The starting design is a 117-residue nanobody modelled against a cystatin domain-containing protein from Biomphalaria. All structures and binding effects described here are computed predictions, not experimental measurements.

Target sequence: MSVPGGLSELKDADEEVRNLIKQVRDDLESRVGTTFTIYEAVSFKTQVVAGLNFFIKIQIEVDIYIHVRIFRPLPYEQTGPEVVSFQLNKSKNDEIEYF

Starting nanobody: EVQLVESGGGLVQPGGSLRLSCVGSGRLEDFWRTGWYRQAPGQEPEFLARIYGDGYITYADSVKGRFTISRDLAKSTVYLQMDYLKPEDTAVYYCNARSFHGGAEAWGQGTQVTVSS

Structure prediction before any mutation:
Amino acid sequence: MSVPGGLSELKDADEEVRNLIKQVRDDLESRVGTTFTIYEAVSFKTQVVAGLNFFIKIQIEVDIYIHVRIFRPLPYEQTGPEVVSFQLNKSKNDEIEYF
Amino acid sequence: EVQLVESGGGLVQPGGSLRLSCVGSGRLEDFWRTGWYRQAPGQEPEFLARIYGDGYITYADSVKGRFTISRDLAKSTVYLQMDYLKPEDTAVYYCNARSFHGGAEAWGQGTQVTVSS
Repeated sequence: MSVPGGLSELKDADEEVRNLIKQVRDDLESRVGTTFTIYEAVSFKTQVVAGLNFFIKIQIEVDIYIHVRIFRPLPYEQTGPEVVSFQLNKSKNDEIEYF
Repeated sequence: EVQLVESGGGLVQPGGSLRLSCVGSGRLEDFWRTGWYRQAPGQEPEFLARIYGDGYITYADSVKGRFTISRDLAKSTVYLQMDYLKPEDTAVYYCNARSFHGGAEAWGQGTQVTVSS
């Protein structure tokens, strides 16, 4: 299903995104079913909702990447970011698309 | 806007079973997760079980092995099967969901479960 409203332009990972993926690492490893030896944010796009969706390329092996969708609620909810979904077996140059 | 309605609560003896239902006003596919919490008087809400859009399920340790979450997408319904009920399971049970549109979690009004001899 197509999504109204586009994703942001692609951005290189920054400190905000690196901190974001740290917060969800344990949950993500559990849901994927493996422990990551590499875990480096590479790039991301965002979508404004009531909160913010992050679509992040994360390197987990020398030549293997995943794309992860993380929802960060508005601050007043006093809850942390959550892994919404993910796509495995991505390569460095795979474009981040809506999922 | 999302409306959630719980049903299936009631009075049951220790060791008994109940099945709770949560029906949403919209399509269940519009939510990337749905789940169940409970709250006893004077206590903080307690997470019980959650199911994600991809089918991944988590349970709180306190109910693992006794409670089972499931869903029926055609009926827009999430279920909580509760077996081997104990007096400490007495609480108001709430379903909740989080939409792909973000925002606060949607919560139902709750259904009372009382486990007593």

Numbering is sequential along each chain, not an antibody scheme. In CDR1, Trp32 rests on target strand residues Phe71, Glu82 and Val84, and Arg33 forms a salt bridge with that glutamate. CDR2 gathers around the target's helical Arg31, with Tyr52 and Tyr56 packing against it and Asp54 pairing with its charge. In CDR3, Arg98 lies on target Phe71 and bridges to Glu77 and Glu82, while Phe100 covers target Arg69 and Val84. His101 and Gly103 form backbone hydrogen bonds with the target's loop residue Ala50. This design is the first running best, and each round edits the running best.

Round 1 makes Tyr52→Phe and Tyr56→Asp in CDR2. The variant's predicted affinity sinks far below the running best. Both tyrosines had packed against target Arg31, and the variant has no reliable pose. Replacing a ring with a short acid may remove support for the arginine, but the two edits are not separated.

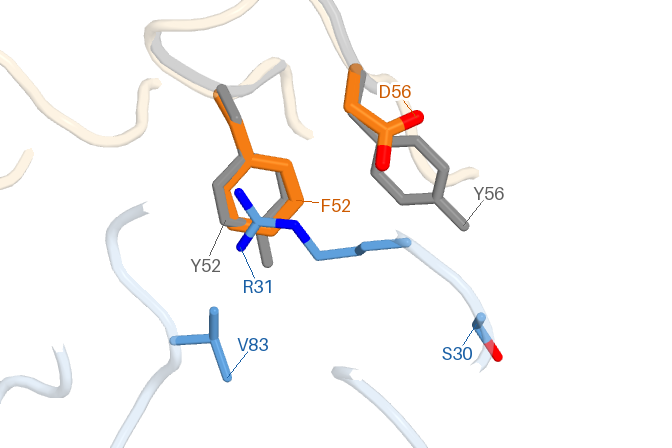
Tyr52→Phe and Tyr56→Asp, overlaid on the earlier pose near target Ser30, Arg31 and Val83, with old side chains gray, new ones orange and target residues blue. Each close-up shows one of several predicted models, with close polar atoms joined by dashes; the discussion ignores those that don't recur across predictions.

Round 2 tests Tyr56→Trp and Thr58→Lys, and the variant is predicted to bind more tightly. The larger ring extends from target Arg31 to Asp27 and Ser30, and Lys58 bridges to Asp27 where threonine had no lasting contact. Both plausibly improve the hold on the helix. Target Glu82 loses its bridge to Arg98 but gains binder partners Arg50 and Tyr52, while Phe100 leaves target Arg69 and Gly103 loses its backbone bond. Both edits are carried forward.

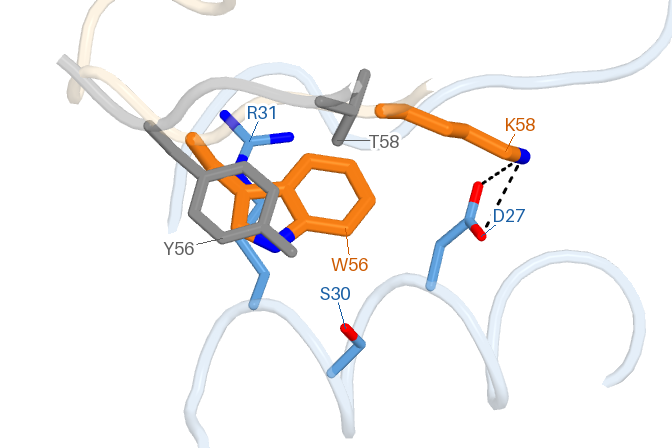
Tyr56→Trp and Thr58→Lys beside target Asp27, Ser30 and Arg31.

Round 3 pairs Trp32→Tyr with Trp56→Tyr, which the model estimates to diminish binding. Tyr32 hydrogen-bonds to target Glu82 but no longer covers Phe71, and Tyr56 no longer reaches target Asp27. Extra packing by Phe100 on target Arg69 and Phe99 apparently does not compensate, and the edits are dropped.

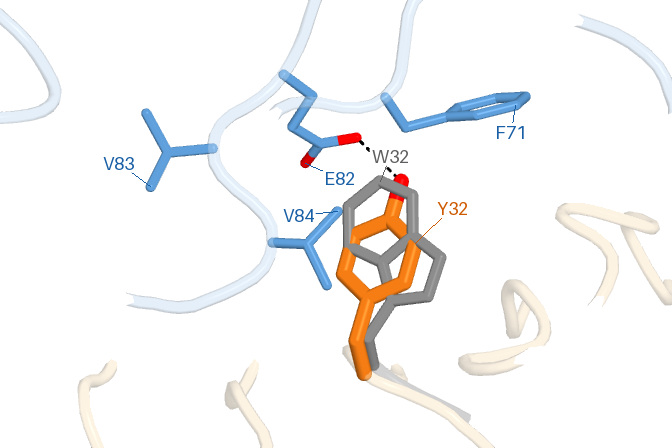
Trp32→Tyr with target Phe71, Glu82 and Val84.

Round 4 introduces Arg33→Gln and Gly102→Arg. Predicted association is strongly disfavored relative to the running best, and no dependable pose emerges. Glutamine cannot supply the charge that paired with target Glu82. A bulky arginine may also crowd the spot where Gly102 bonded to the backbone of target Ala50.

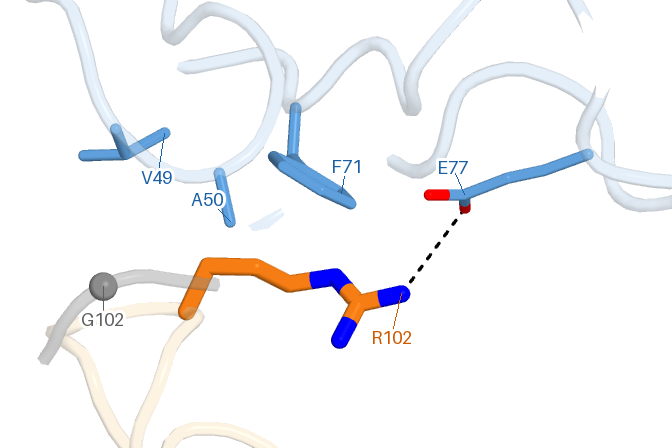
Gly102→Arg near target Val49, Ala50, Phe71 and Glu77.

Round 5 makes Phe100→Tyr and Gly102→Thr in CDR3, and predicted affinity improves. Phe100 had packed only on target Val84, whereas Tyr100 also covers Arg69 and Phe99 and makes a backbone hydrogen bond with Arg69. Thr102 keeps the backbone bond to target Ala50. Wider ring contact is a plausible cause, although neither edit is tested alone. This variant becomes the running best.

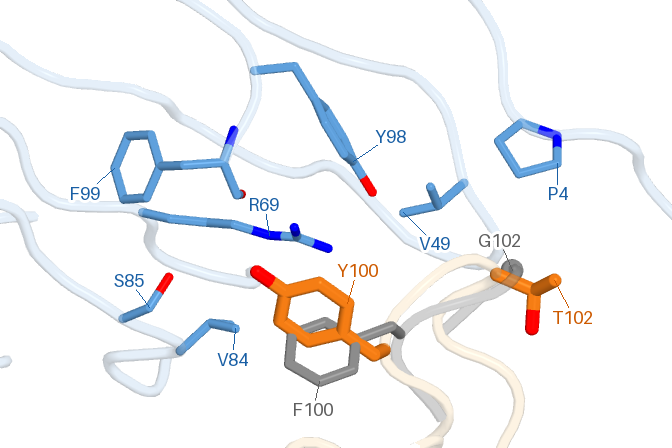
Phe100→Tyr and Gly102→Thr among target Pro4, Arg69, Val84 and Phe99.

Round 6 combines Tyr52→Ile and Asp54→Ala, and affinity is expected to fall well below the running best. Ile52 only grazes target Arg31 and cannot hydrogen-bond to Glu82, while Ala54 gives up the salt bridge to Arg31. Trp56 and Lys58 also lose target Asp27, suggesting that CDR2 loosens as a whole.

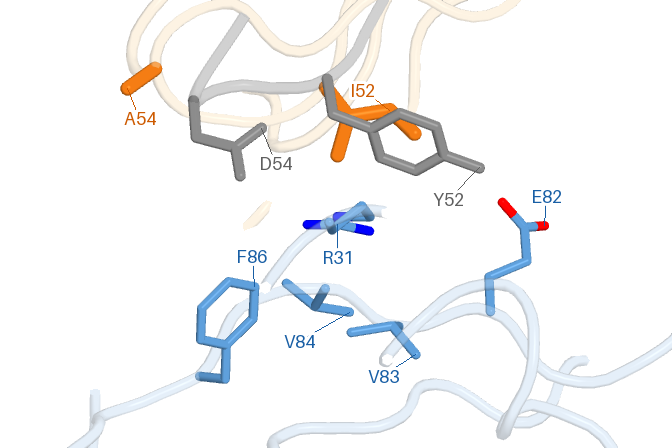
Tyr52→Ile and Asp54→Ala near target Arg31, Glu82 and Val83.

Round 7 tests Arg98→Lys and Tyr100→Asn. The variant is predicted to bind much less tightly. Lysine keeps the charge but scarcely reaches target Phe71 or Glu77, perhaps because it lacks arginine's broad, flat tip. Asn100 retains the backbone bond to target Arg69 but none of the ring's packing.

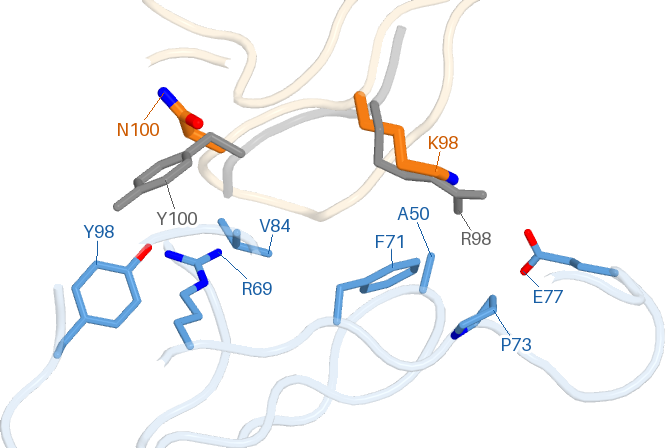
Arg98→Lys and Tyr100→Asn with target Arg69, Phe71, Glu77 and Val84.

Round 8 pairs Tyr52→Phe with Gly103→Ala, which the model estimates to leave binding about the same. Phe52 still packs on target Arg31, and Trp32 takes over the hydrogen bond to target Glu82. Ala103 settles against target Val49 and Phe71, which glycine hardly touched. The hydroxyl at 52 thus seems dispensable, making Asp56 the likelier problem in round 1. The running best is kept.

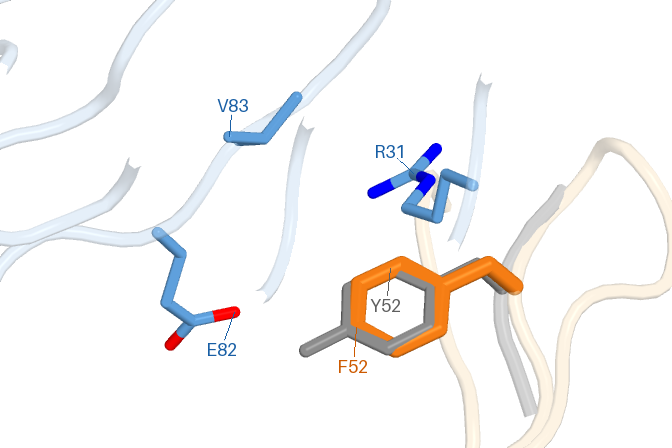
Tyr52→Phe beside target Arg31, Glu82 and Val83.

Round 9 introduces Trp32→Phe, Trp56→Tyr and Thr102→Ser. Predicted association is on par with the running best, which stays. Phe32 preserves the packing on target Phe71, Glu82 and Val84, and Ser102 preserves the backbone bond to Ala50. Tyr56 gives up target Asp27 and a hydrogen bond to Ser30 at no evident cost. This points toward Tyr32 as the weakness in round 3, though the backgrounds differ.

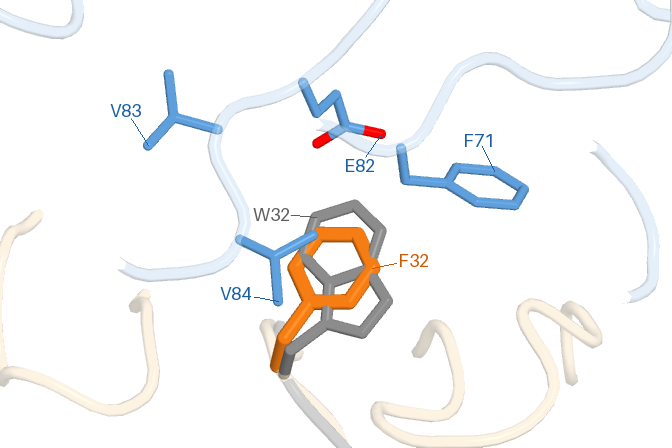
Trp32→Phe against target Phe71, Glu82 and Val84.

Round 10 makes Tyr52→Ser, Trp56→Tyr and Tyr100→Phe, and predicted affinity is sharply reduced. Ser52 makes only marginal contact with target Arg31, Tyr56 retreats to that arginine alone, and binder Arg50 loses its bridge to target Glu82. Phe100 keeps the tyrosine's contacts and adds target Tyr98, so the missing ring at 52 is the likeliest cause.

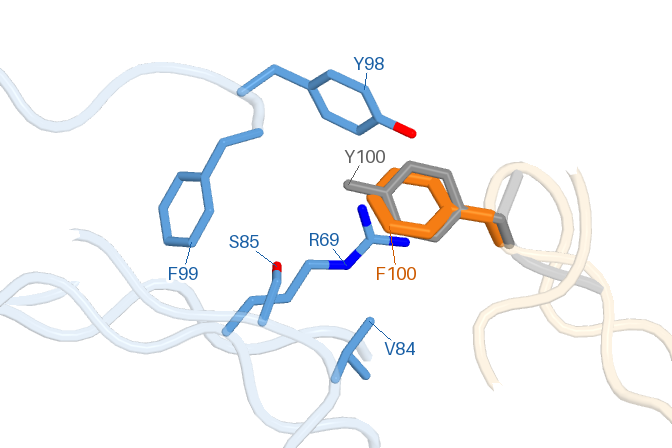
Tyr100→Phe among target Arg69, Val84, Tyr98 and Phe99.

Round 11 combines Trp32→Pro and Tyr100→Phe. Affinity is expected to drop below the running best. Proline makes no sustained contact, and Phe100 shifts its packing from target Arg69 and Phe99 to Phe71 and Glu82, keeping Val84. One ring apparently cannot do the work of two.

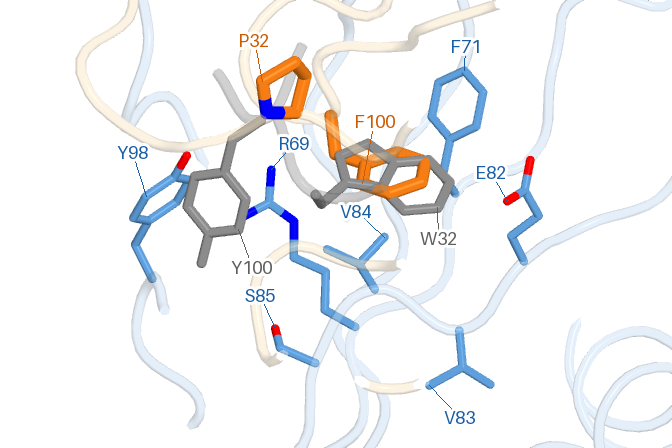
Trp32→Pro and Tyr100→Phe with target Arg69, Phe71, Glu82 and Val84.

Round 12 tests Trp32→Phe, Arg33→Asn and Tyr100→Ser, and the variant is predicted to bind far less tightly. Phe32 again matches tryptophan's contacts. Asn33, however, reduces the salt bridge with target Glu82 to a hydrogen bond, and Ser100 keeps only the backbone bond to target Arg69. Lost charge and lost packing may both contribute.

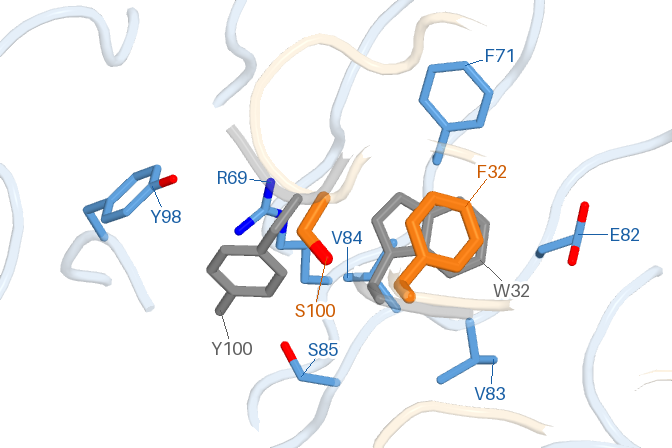
Trp32→Phe and Tyr100→Ser near target Arg69, Phe71, Glu82 and Val84.

Round 13 pairs Trp32→Val with Thr102→Gln, which the model estimates to weaken binding greatly. No pose is trustworthy, so any explanation is tentative. Valine is probably too short to span target Phe71 and Val84, and glutamine may disturb the backbone pairing with target Ala50.

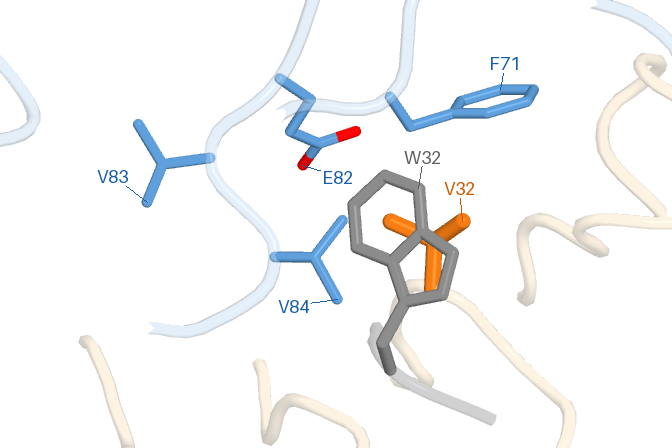
Trp32→Val near target Phe71, Glu82 and Val84.

Round 14 introduces Arg33→Ala and Gly103→Ala. Predicted association is disfavored relative to the running best. Ala33 abandons the salt bridge with target Glu82, while Ala103 again packs on target Val49 and Phe71. Because Ala103 appeared tolerated in round 8, the missing arginine is the more likely cause.

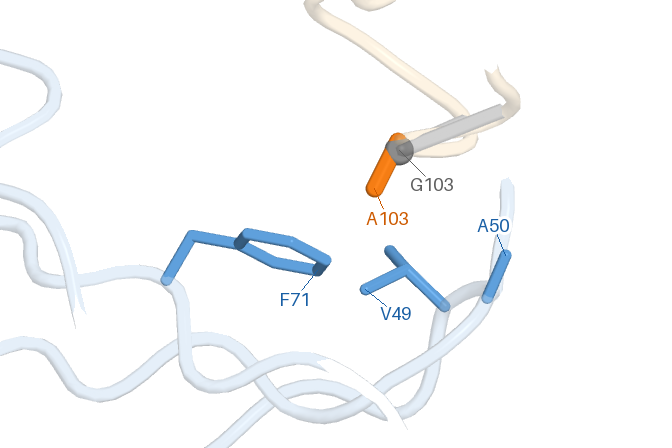
Gly103→Ala beside target Val49, Ala50 and Phe71.

Round 15 makes Trp32→Phe, Trp56→Tyr and His101→Ser, and predicted affinity is essentially unchanged. The two rings behave as in round 9. Ser101 loses histidine's hydrogen bond to target Tyr98, while Tyr100 gains one to target Arg69. The histidine contact seems minor or replaceable, and the edits are not retained.

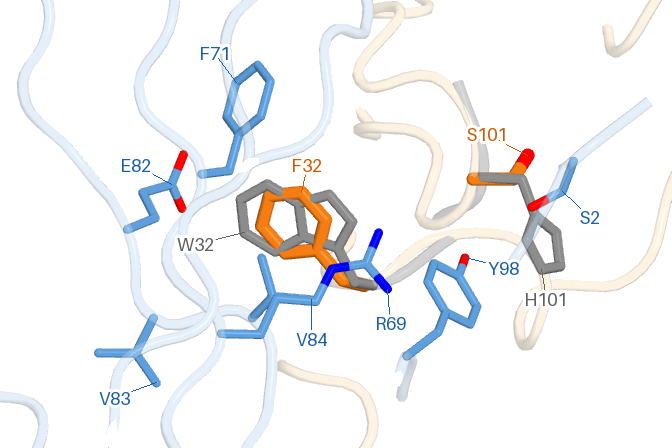
Trp32→Phe and His101→Ser with target Arg69, Phe71, Val84 and Tyr98.

Round 16 combines Asp54→Leu and Tyr100→Asn. Expected affinity sinks far below the running best, and the variant finds no convincing pose. Leucine cannot pair with the charge of target Arg31, and asparagine lacks the ring that covered target Arg69, Val84 and Phe99. Two separate anchors are probably weakened at once.

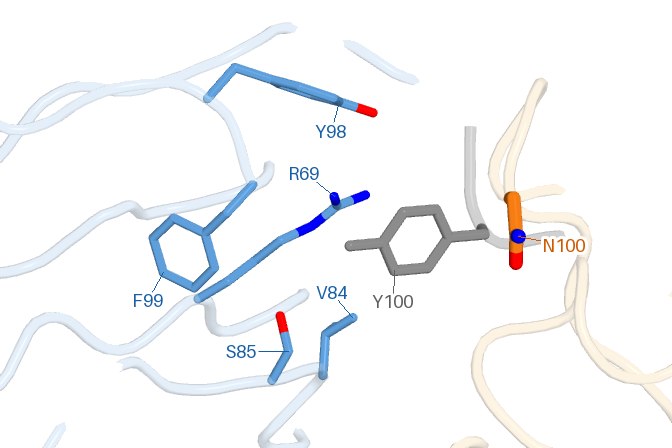
Tyr100→Asn, overlaid on the earlier pose near target Arg69, Val84 and Phe99.

Round 17 tests Tyr52→Gln and Gly103→Gln, and the variant is predicted to bind much more weakly. Gln52 hydrogen-bonds to target Arg31 but loses the packing there and the bond to Glu82. Gln103 gains target Val49, Phe71 and Asn53, while Trp32 loses target Phe71. The result again suggests that 52 needs a ring, though Gln103 may also displace Trp32.

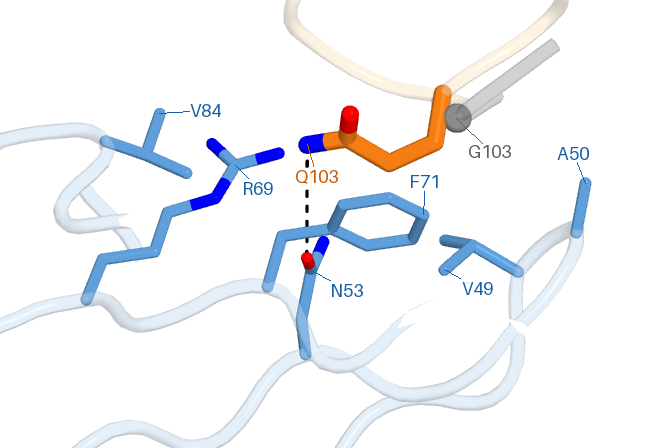
Gly103→Gln among target Val49, Asn53 and Phe71.

Round 18 pairs Asp54→Gln with Arg98→Gln, which the model estimates to diminish binding severely. The pose becomes too uncertain to read. These residues had formed salt bridges with target Arg31 and Glu77 respectively, and neutral amides are presumably poor substitutes.

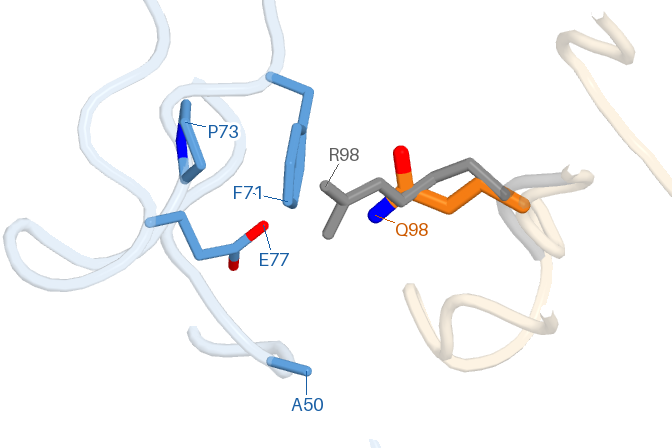
Arg98→Gln, overlaid on the earlier pose near target Phe71, Pro73 and Glu77.

Round 19 introduces Trp32→Phe in CDR1 with Arg50→Phe and Ile57→Ala in CDR2. Predicted association is favored over the running best, and all three edits are kept. Phe32 preserves its packing, Phe50 gives up a salt bridge and only brushes target Glu82, and position 57 has no persistent contact before or after. Lys58 adds packing on target Asp27, as does His101 on target Tyr98. These contacts do not clearly explain the gain, and no single edit can be credited.

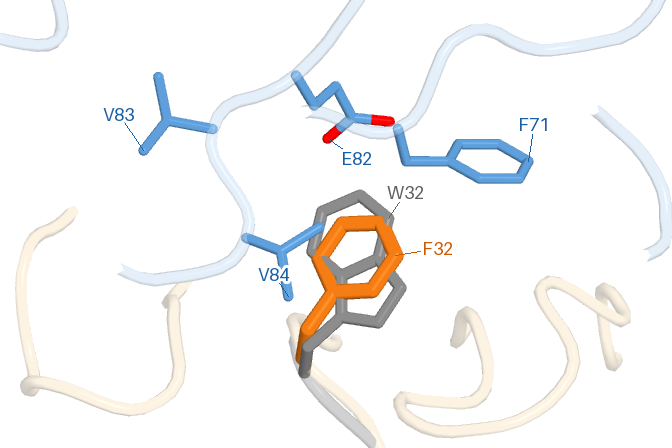
Trp32→Phe on target Phe71, Glu82 and Val84.

The round 19 variant is the best overall, with a confidently modelled interface and predicted binding far better than the start. It carries Trp32→Phe, Arg50→Phe, Tyr56→Trp, Ile57→Ala, Thr58→Lys, Phe100→Tyr and Gly102→Thr.

Final nanobody: EVQLVESGGGLVQPGGSLRLSCVGSGRLEDFFRTGWYRQAPGQEPEFLAFIYGDGWAKYADSVKGRFTISRDLAKSTVYLQMDYLKPEDTAVYYCNARSYHTGAEAWGQGTQVTVSS

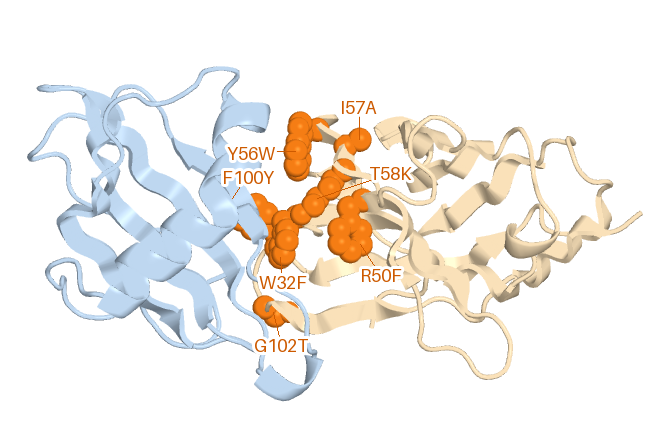
The whole final complex, with the target pale blue, the binder pale orange and side chains that differ from the start as orange spheres.

The predictions favor a binder that joins aromatic packing to matched charges, although every inference rests on combined edits. On the target's strands, they favor Phe or Trp at binder position 32 over Phe71 and Val84, and a ring at 100, here Tyr, over Arg69, Val84 and Phe99. Around the target's Asp27, Ser30 and Arg31, they favor Tyr or Phe at 52 and Trp or Tyr at 56. The favored charge pairs are binder Arg33 with target Glu82, Asp54 with target Arg31, Lys58 with target Asp27, and Arg98 with target Glu77. Small residues at 102, such as Thr or Ser, preserve the backbone bond to target Ala50.

Position 101 appears to accept Ser and 103 to accept Ala, and binder Arg50 need not be kept. Binder Glu105 remains close to the like charge of target Glu77, an untested possible liability. The predictions argue against non-aromatic residues at 32, 52, 56 or 100, Tyr at 32, and long side chains at 102. They also disfavor removing the charge at 33, 54 or 98, where even lysine seems a poor replacement for Arg98.